# Shaping an antibody against a sugar O-acetyltransferase

The surface this antibody covers is part loop and part strand, with charged side chains scattered among small hydrophobic patches. It belongs to a sugar O-acetyltransferase from the Terrabacteria group of bacteria. The binder is an Fv, made of heavy (HC) and light (LC) variable domains.

Target: MGEGVEILGPLYVDYGYNVSIGAGSFINHGAYLMDGAPIRIGEHVFIGPNFGAYTAQHPLTVEERNAGLERALPITIEDDVWIGGDVTVLPGVTVGRGAVIGAGSVVTRDVPAGVVAAGNPCRVLREITECDRPACGRETE

Starting binder: VH: EVQLQQSGAELVRPGASVKLSCTASGFTFTDYWMHWVKQRPEQGLEWIGRIDPEDGDTRYAPKFQDKATITADTSSNTAYLQLSSLTSEDTAVYYCTRSHDGVKRVLGYWGQGTTLTVSS VL: DIQMTQTTSSLSASLGDRVTISCRASQDIEDALNWYQQKPDGTVKLLIYYVFLKNSGVPSRFSGSGSGTDYSLTISNLEQEDIATYFCQQSDDDVLTFGGGTKVEIK

Folding the sequences together gives this model.
């Protein structure tokens, strides 16, 4: 666990030892980190309330599921990501550096770096650009 | 600064095996998937498979399941493609690629390609 | 195993023309559609990923659009350096697949 990490409880984990959290990151109330496979959270990540990271996956077919087949796939939240409240991340997903995930999203696949994404299933809405800064477009007037 | 340097052209006989290499620099090798892509002129681009260098996990296109073996050596930052039981169908250019930032199934950086010729 | 189809295998256009290249997936790929440029010397580069996101250094004349099963790459003002073959590729499935390519030539 990196320096300056703040976690507001309750926090739920399966094992705990498969979770890593980088420096300066913040996790709000009620997170569940299902760390049957590694969950890596980078530096300066801001996570809203009720975050769910689910690494476990069952087969879609009834026969395979009743046979007890299961796999765990890692989840990675890269540096500088902002995750809104009530976001769920599914097995094997990487959320790219600096991405913003809208509240209530179900992240079913990788999210590119530097984008705003939202929805169920989560989709890329747009790139984050210099015009998202408060000072954009005012310097020359 | 991201560089993928592929090994030189190969001329091999049918029935042999060959091992192609791709040496990476300018990024943390274990943070990205490495992919291999085949190109014959009449067939365009074909994805062969990929490896996650962090844990050695691989996935192959069904067509290449019994033809190709992808490995990685994290001490030398090198990915390998081994092709077995070579035939004239294996004559092609082979590209190594690195996944794009934050998206593992997007081929963000490409090596220069290695030409393999299978000839008697 | 998602089939990607580029029905136009080659096209001829004049410098300055607007060129549109089409790509169709055999099923909804949920915007997981990428475009690559291969120059005549064999050099391959990522142009656009996730329908409309431009890779670093890609000129503003390149744009992507589409959704569901139907996607397009547009070159708004064709230049000599744009002579290349363009491939679409889907990222929705674990098994990656490419379209057959569309070769852009000068009339």
């Amino acid at each position: 666990m990196g320096e300056g990490v703040e976690i507001l409880g309750p926090l739920y984990v399966d094992y705990g030892y498969n979770v890593s959290i980088g420096a300066g990151s913040f996790i709000n109330h009620g997170a569940y980190l299902m760390d049957g496979a590694p969950i890596r959270i980078g530096e300066h990540v801001f996570i809203g309330p009720n975050f769910g990271a689910y690494t476990a996956q069952h087969p879609l077919t009834v026969e395979e599921r009743n046979a007890g087949l299961e796999r765990a796939l890692p989840i990675t939240i890269e540096d500088d990501v902002w995750i809104g409240g009530d976001v769920t991340v599914l097995p094997g997903v990487t959320v790219g550096r600096g991405a913003v995930i809208g509240a209530g999203s179900v992240v079913t696949r990788d999210v590119p770096a530097g984008v705003v994404a939202a929805g169920n299933p989560c989709r890329v809405l747009r790139e984050i650009t210099e015009c998202d800064r408060p000072a954009c477009g005012r310097e020359t007037e | 600064e991201v560089q993928l340097q592929q090994s030189g052209a190969e001329l091999v006989r049918p029935g042999a095996s060959v091992k192609l290499s791709c040496t990476a620099s300018g990024f943390t090798f274990t943070d990205y998937w490495m992919h291999w892509v085949k190109q014959r002129p009449e067939q365009g681009l074909e994805w062969i498979g990929r490896i996650d260098p962090e844990d050695g996990d691989t996935r192959y296109a069904p067509k290449f399941q019994d033809k190709a073996t992808i490995t990685a050596d994290t001490s030398s930052n090198t990915a390998y493609l081994q092709l077995s039981s070579l035939t004239s169908e294996d004559t092609a250019v082979y590209y190594c690629t690195r996944s794009h930032d934050g998206v593992k199934r997007v081929l963000g950086y490409w090596g220069q390609g290695t030409t393999l010729t299978v000839s008697s | 195993d998602i089939q990607m189809t580029q029905t136009t295998s080659s096209l001829s256009a004049s410098l300055g023309d607007r060129v549109t290249i089409s790509c169709r997936a055999s099923q909804d790929i949920e915007d997981a559609l990428n475009w690559y440029q291969q120059k005549p010397d064999g050099t391959v580069k990522l142009l656009i990923y996730y329908v409309f996101l431009k890779n670093s250094g890609v000129p503003s004349r390149f744009s992507g659009s589409g959704s569901g099963t139907d996607y397009s790459l547009t070159i708004s003002n064709l230049e000599q350096e744009d002579i290349a073959t363009y491939f679409c590729q889907q990222s929705d499935d674990d098994v990656l697949t490419f379209g057959g390519g569309t070769k852009v030539e000068i009339k």

On the target, a loop runs from Arg109 through Asp110 and Pro112 to Ala113. Strands contribute Val115, Arg40 and the stretch from Arg123 to Glu127, and other loops add Glu78, Gly92 and Thr94. Binder residues always carry an HC or LC label, and numbering is sequential along each chain, not by an antibody scheme.

Every structure and effect reported here is computed, not measured. Each design is built on, and compared with, the best one so far: the incumbent.

## LC E30K

The LC E30K mutant should bind the target less avidly than the incumbent. LC Glu30, in CDR-L1, lies against target Arg109 and Arg123 and forms a salt bridge with Arg109. With lysine, the binder has no reliable placement. A positive charge between these arginines plausibly turns attraction into repulsion.

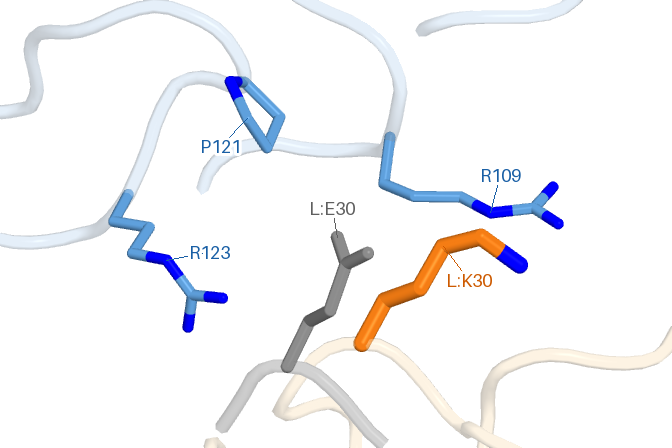
LC E30K near target Arg109, Pro121 and Arg123, with the old side chain gray, the new one orange and target residues blue. Each close-up shows one of several predicted models, with close polar atoms joined by dashes; the discussion ignores those that don't recur across predictions.

## HC D101P/LC Y50H

With HC D101P/LC Y50H, the binder is predicted to engage the target less readily. HC Asp101, in CDR-H3, only grazes target Pro112 and Ala113. LC Tyr50, in CDR-L2, rests on Pro112 and hydrogen bonds to the Asp110 backbone.

The variant's pose is uncertain. Histidine may be too short to do the tyrosine's job, or proline may distort CDR-H3.

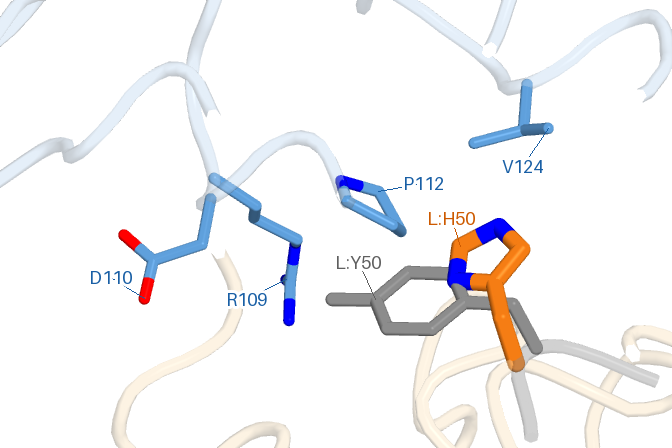
LC Y50H with target Arg109, Asp110, Pro112 and Val124.

## LC E30D/F52S

After LC E30D/F52S, affinity for the target will probably decrease. Aspartate keeps the charge of LC Glu30 but has less reach toward target Arg109. Serine removes the CDR-L2 ring that lies across target Val124 and Arg126. No dependable pose emerges, and either loss could be responsible.

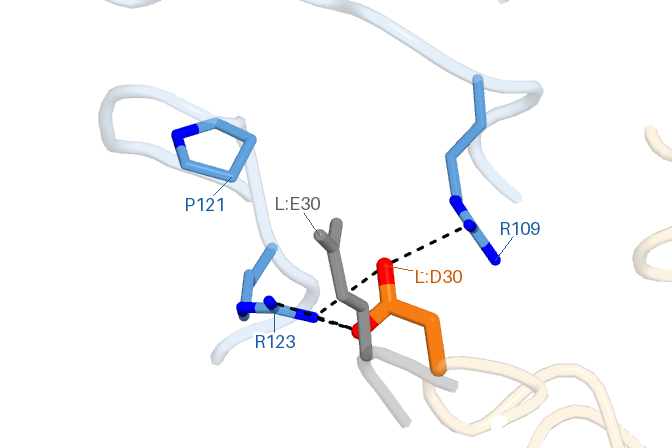
LC E30D with target Arg109, Pro121 and Arg123.

## HC D101W/K104N

HC D101W/K104N leaves the predicted hold on the target far looser. HC Lys104 hydrogen bonds through its backbone to target Asp110, while HC Asp101 sits at the fringe of the interface.

The new complex cannot be placed with confidence. Asparagine gives up a positive charge near an acidic residue, and tryptophan may crowd the loop, but their effects cannot be separated.

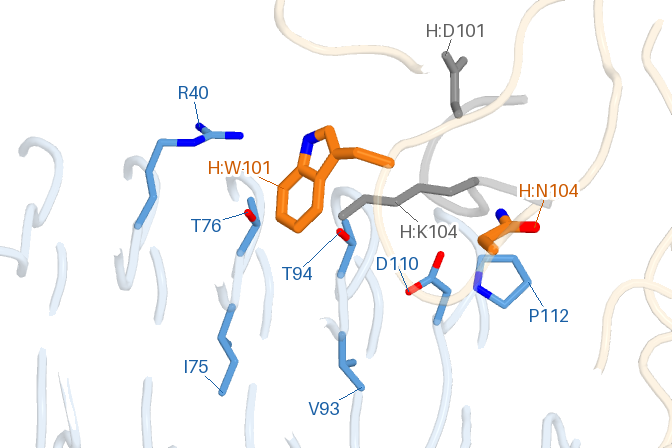
HC K104N and D101W laid onto the incumbent's pose, with target residues including Thr94, Asp110 and Pro112.

## LC L53G/D92S

There is reason to expect that LC L53G/D92S makes binding much weaker. LC Leu53, in CDR-L2, nestles among target Pro112, Val115, Val124 and Glu127. LC Asp92, in CDR-L3, forms a salt bridge with Arg109. The changes strip away both a hydrophobic plug and a charge pair, which may be why no clear binding mode remains.

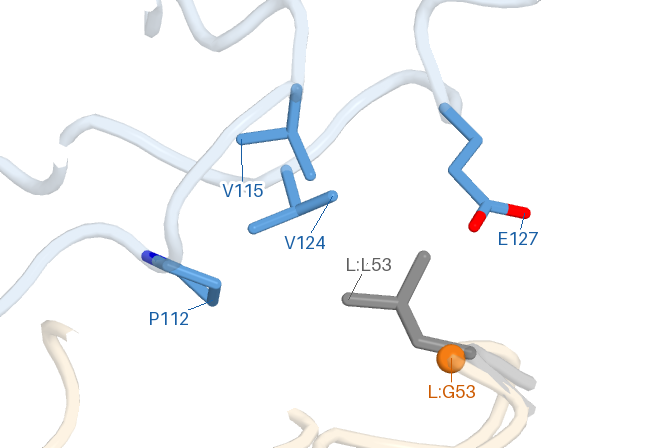
LC L53G laid onto the incumbent's pose, with target Pro112, Val115, Val124 and Glu127.

## LC A32D

The LC A32D mutant should bind far more avidly than the incumbent. LC Ala32, in CDR-L1, hardly reaches target Arg109, whereas aspartate forms a salt bridge with it.

The interface also shifts. HC Lys104 gains a salt bridge with target Asp110 and a hydrogen bond to the Gly92 backbone. LC Tyr50 leaves Pro112 and moves its hydrogen bond from the backbone of Asp110 to that of Val124, and LC Glu30 stops leaning on Arg109. The benefit may owe as much to this resettling as to the new charge pair. This design becomes the incumbent.

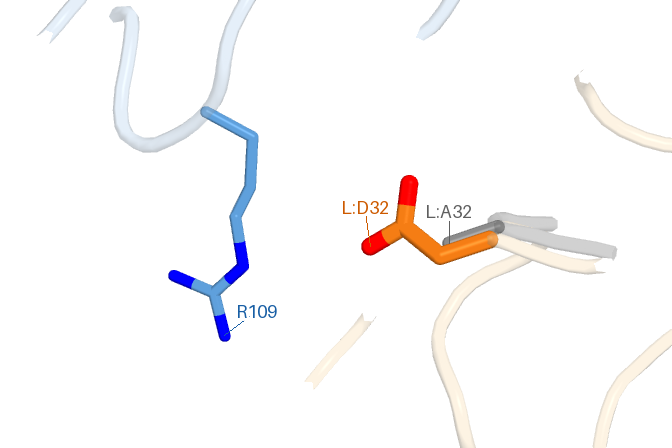
LC A32D with target Arg109.

## HC H100Y/G102S

Carrying HC H100Y/G102S, the binder is expected to engage the target more readily. Neither histidine nor tyrosine at HC 100 makes a lasting target contact. At HC 102, glycine only brushes the surface, while serine sits against target Thr94 and hydrogen bonds to the Val111 backbone.

A small polar side chain seems to suit this spot, though the tyrosine could also help by shaping CDR-H3. Both changes are carried forward.

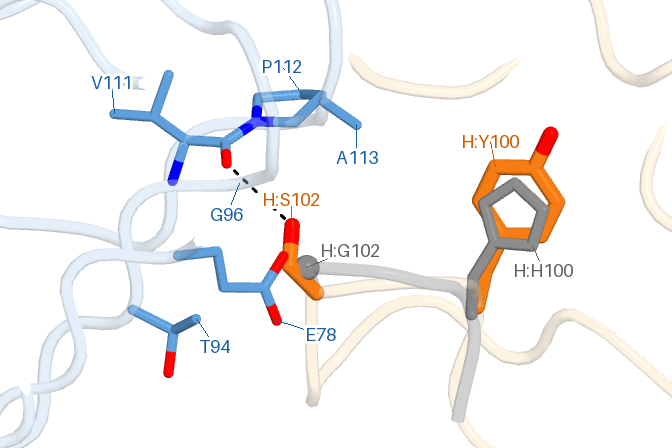
HC G102S and H100Y with target residues including Thr94, Val111 and Pro112.

## HC E54D/V103F

With HC E54D/V103F, affinity will probably fall sharply. HC Glu54, in CDR-H2, forms a salt bridge with target Arg40, and HC Val103 fits against Asp110 and Pro112. The variant has no trustworthy pose. Aspartate may fall short of the arginine, or phenylalanine may be too bulky for the valine's place.

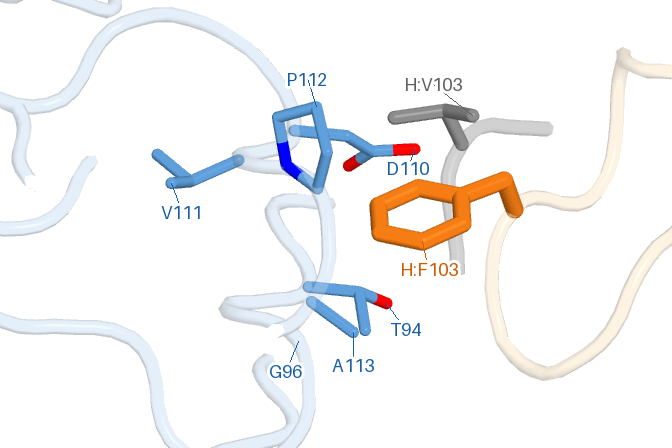
HC V103F with target residues including Asp110, Val111 and Pro112.

## LC D31F/Y50L

LC D31F/Y50L leaves the modelled grip on the target much looser. LC Asp31, in CDR-L1, forms a salt bridge with target Arg123; phenylalanine merely lies against it. LC Tyr50 contacts Arg123 and Val124 and hydrogen bonds to the Val124 backbone, whereas leucine touches Pro112 instead. Both changes trade a polar interaction for plain packing, apparently a poor exchange here.

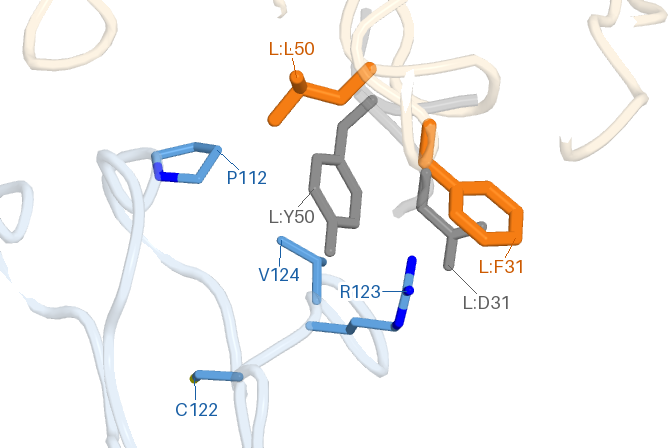
LC Y50L and D31F with target Pro112, Cys122, Arg123 and Val124.

## HC K104R

There is reason to expect that HC K104R makes binding much weaker. Arginine preserves the lysine's salt bridge with target Asp110 and its hydrogen bonds to Thr94 and the Gly92 backbone. What disappears is the close packing against Asp110 and the hydrogen bond to it from the binder's backbone.

The larger head group may push the loop out of position. Matching the charge is evidently not enough.

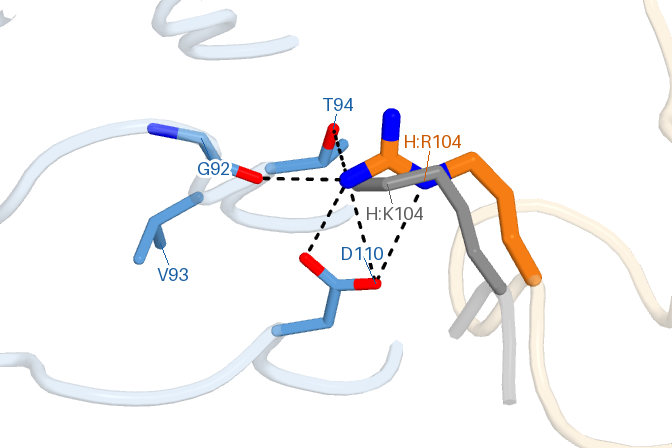
HC K104R with target Gly92, Val93, Thr94 and Asp110.

## LC D32A

The LC D32A mutant, which restores the starting residue, should bind more avidly than the incumbent. The salt bridge to target Arg109 gives way to a nonpolar contact from alanine. LC Glu30 now makes a salt bridge and a backbone hydrogen bond with Arg109, and LC Tyr50 moves against it. LC Asp92 loses a backbone hydrogen bond to Arg109, while HC Arg105 no longer sits close to that like charge.

Aspartate helped earlier, but HC Tyr100 and Ser102 have arrived since, so the preference at LC 32 appears to depend on context. Alanine is kept.

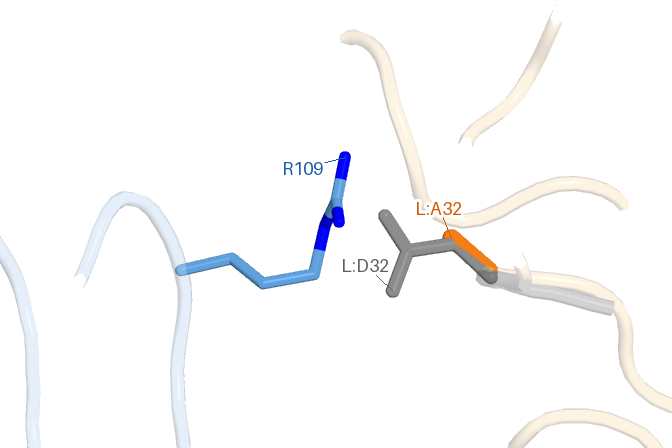
LC D32A with target Arg109.

## LC Y50K

Given LC Y50K, the binder is predicted to engage the target less readily. Lysine retains the tyrosine's hydrogen bond to the target Asp110 backbone and its contact with Pro112, but not those with Arg109 and Val124.

LC Glu30 and Ala32 also lose their hold on Arg109, and HC Arg105 draws close to it again, although LC Asp92 regains its hydrogen bond. The broad, uncharged ring probably fits beside this arginine better than another cation does.

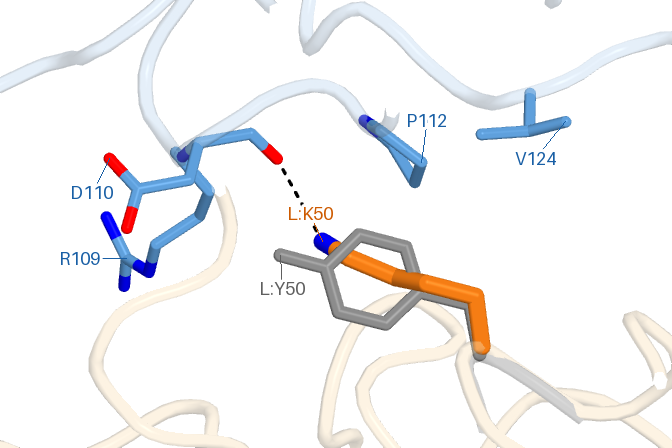
LC Y50K with target Arg109, Asp110, Pro112 and Val124.

## LC D31Y

After LC D31Y, affinity will probably drop steeply. Tyrosine still lies against target Arg123 but cannot form the aspartate's salt bridge. Contacts with Arg109 from LC Glu30 and Ala32 also loosen, as does the packing of HC Lys104 against Asp110. This single change echoes the earlier phenylalanine: a ring at LC 31 seems no substitute for a negative charge.

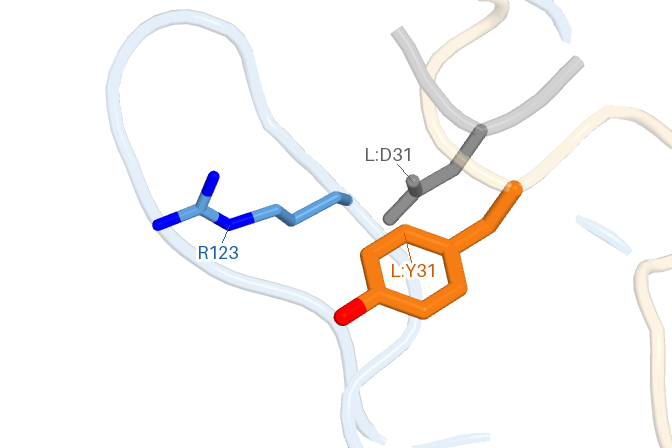
LC D31Y with target Arg123.

## HC R105L/LC E30G

HC R105L/LC E30G leaves the predicted hold on the target tighter. HC Arg105 only skims target Asp110, and leucine makes no persistent contact. LC Glu30 gives up its bonds to Arg109 and its contact with Pro121, leaving a glycine that just grazes Arg123.

LC Asp31 switches its salt bridge from Arg123 to Arg109 and gains a hydrogen bond to the Val124 backbone. LC Tyr50 eases away from Arg109, and HC Lys104 packs less closely against Asp110. Glycine may free CDR-L1 to rearrange, and leucine may remove repulsion from Arg109, but neither is tested alone. Both are kept.

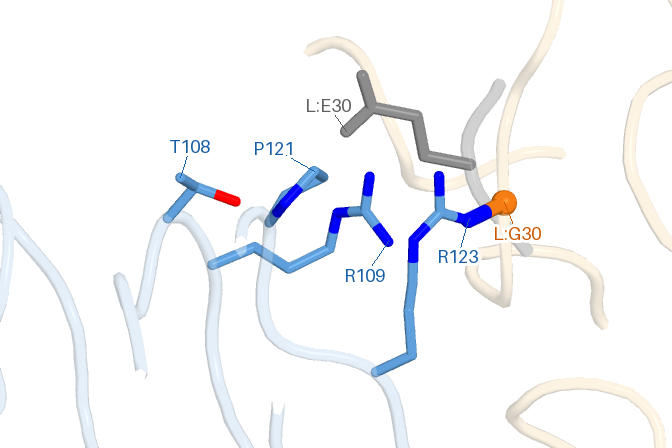
LC E30G with target Thr108, Arg109, Pro121 and Arg123.

## The best design

The best design carries HC H100Y/G102S/R105L and LC E30G. It is predicted to bind far better than the starting antibody, with a confidently modelled interface.

Final binder: VH: EVQLQQSGAELVRPGASVKLSCTASGFTFTDYWMHWVKQRPEQGLEWIGRIDPEDGDTRYAPKFQDKATITADTSSNTAYLQLSSLTSEDTAVYYCTRSYDSVKLVLGYWGQGTTLTVSS VL: DIQMTQTTSSLSASLGDRVTISCRASQDIGDALNWYQQKPDGTVKLLIYYVFLKNSGVPSRFSGSGSGTDYSLTISNLEQEDIATYFCQQSDDDVLTFGGGTKVEIK

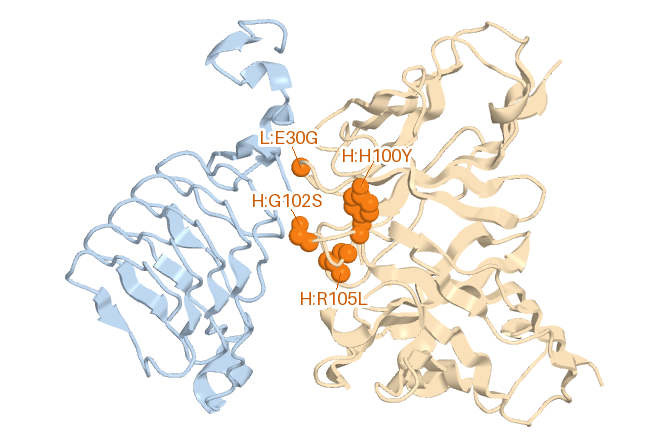
The final complex, with the target pale blue, the binder pale orange and side chains that differ from the start as orange spheres.

## What this target wants

The predictions favor acidic partners for the target's arginines: LC Asp31 and Asp92 for Arg109, and HC Glu54 for Arg40. Opposite target Asp110, Gly92 and Thr94, they favor lysine specifically at HC 104.

The patch around target Pro112, Val115 and Val124 is covered by LC Tyr49, Tyr50, Phe52 and Leu53 and HC Val103. The best design keeps these aromatic and aliphatic side chains, although most changes to them come in pairs and LC Tyr49 is never varied.

Small residues suit LC 30 and 32 in the final setting. HC Tyr100, Ser102 and Leu105 accompany predicted gains, yet none makes a firm contact in the final model.

The predictions argue against lysine at LC 30 or 50, aromatic rings at LC 31, and arginine at HC 104. They also caution against judging a salt bridge in isolation, since its value here appears to shift with the surrounding loops.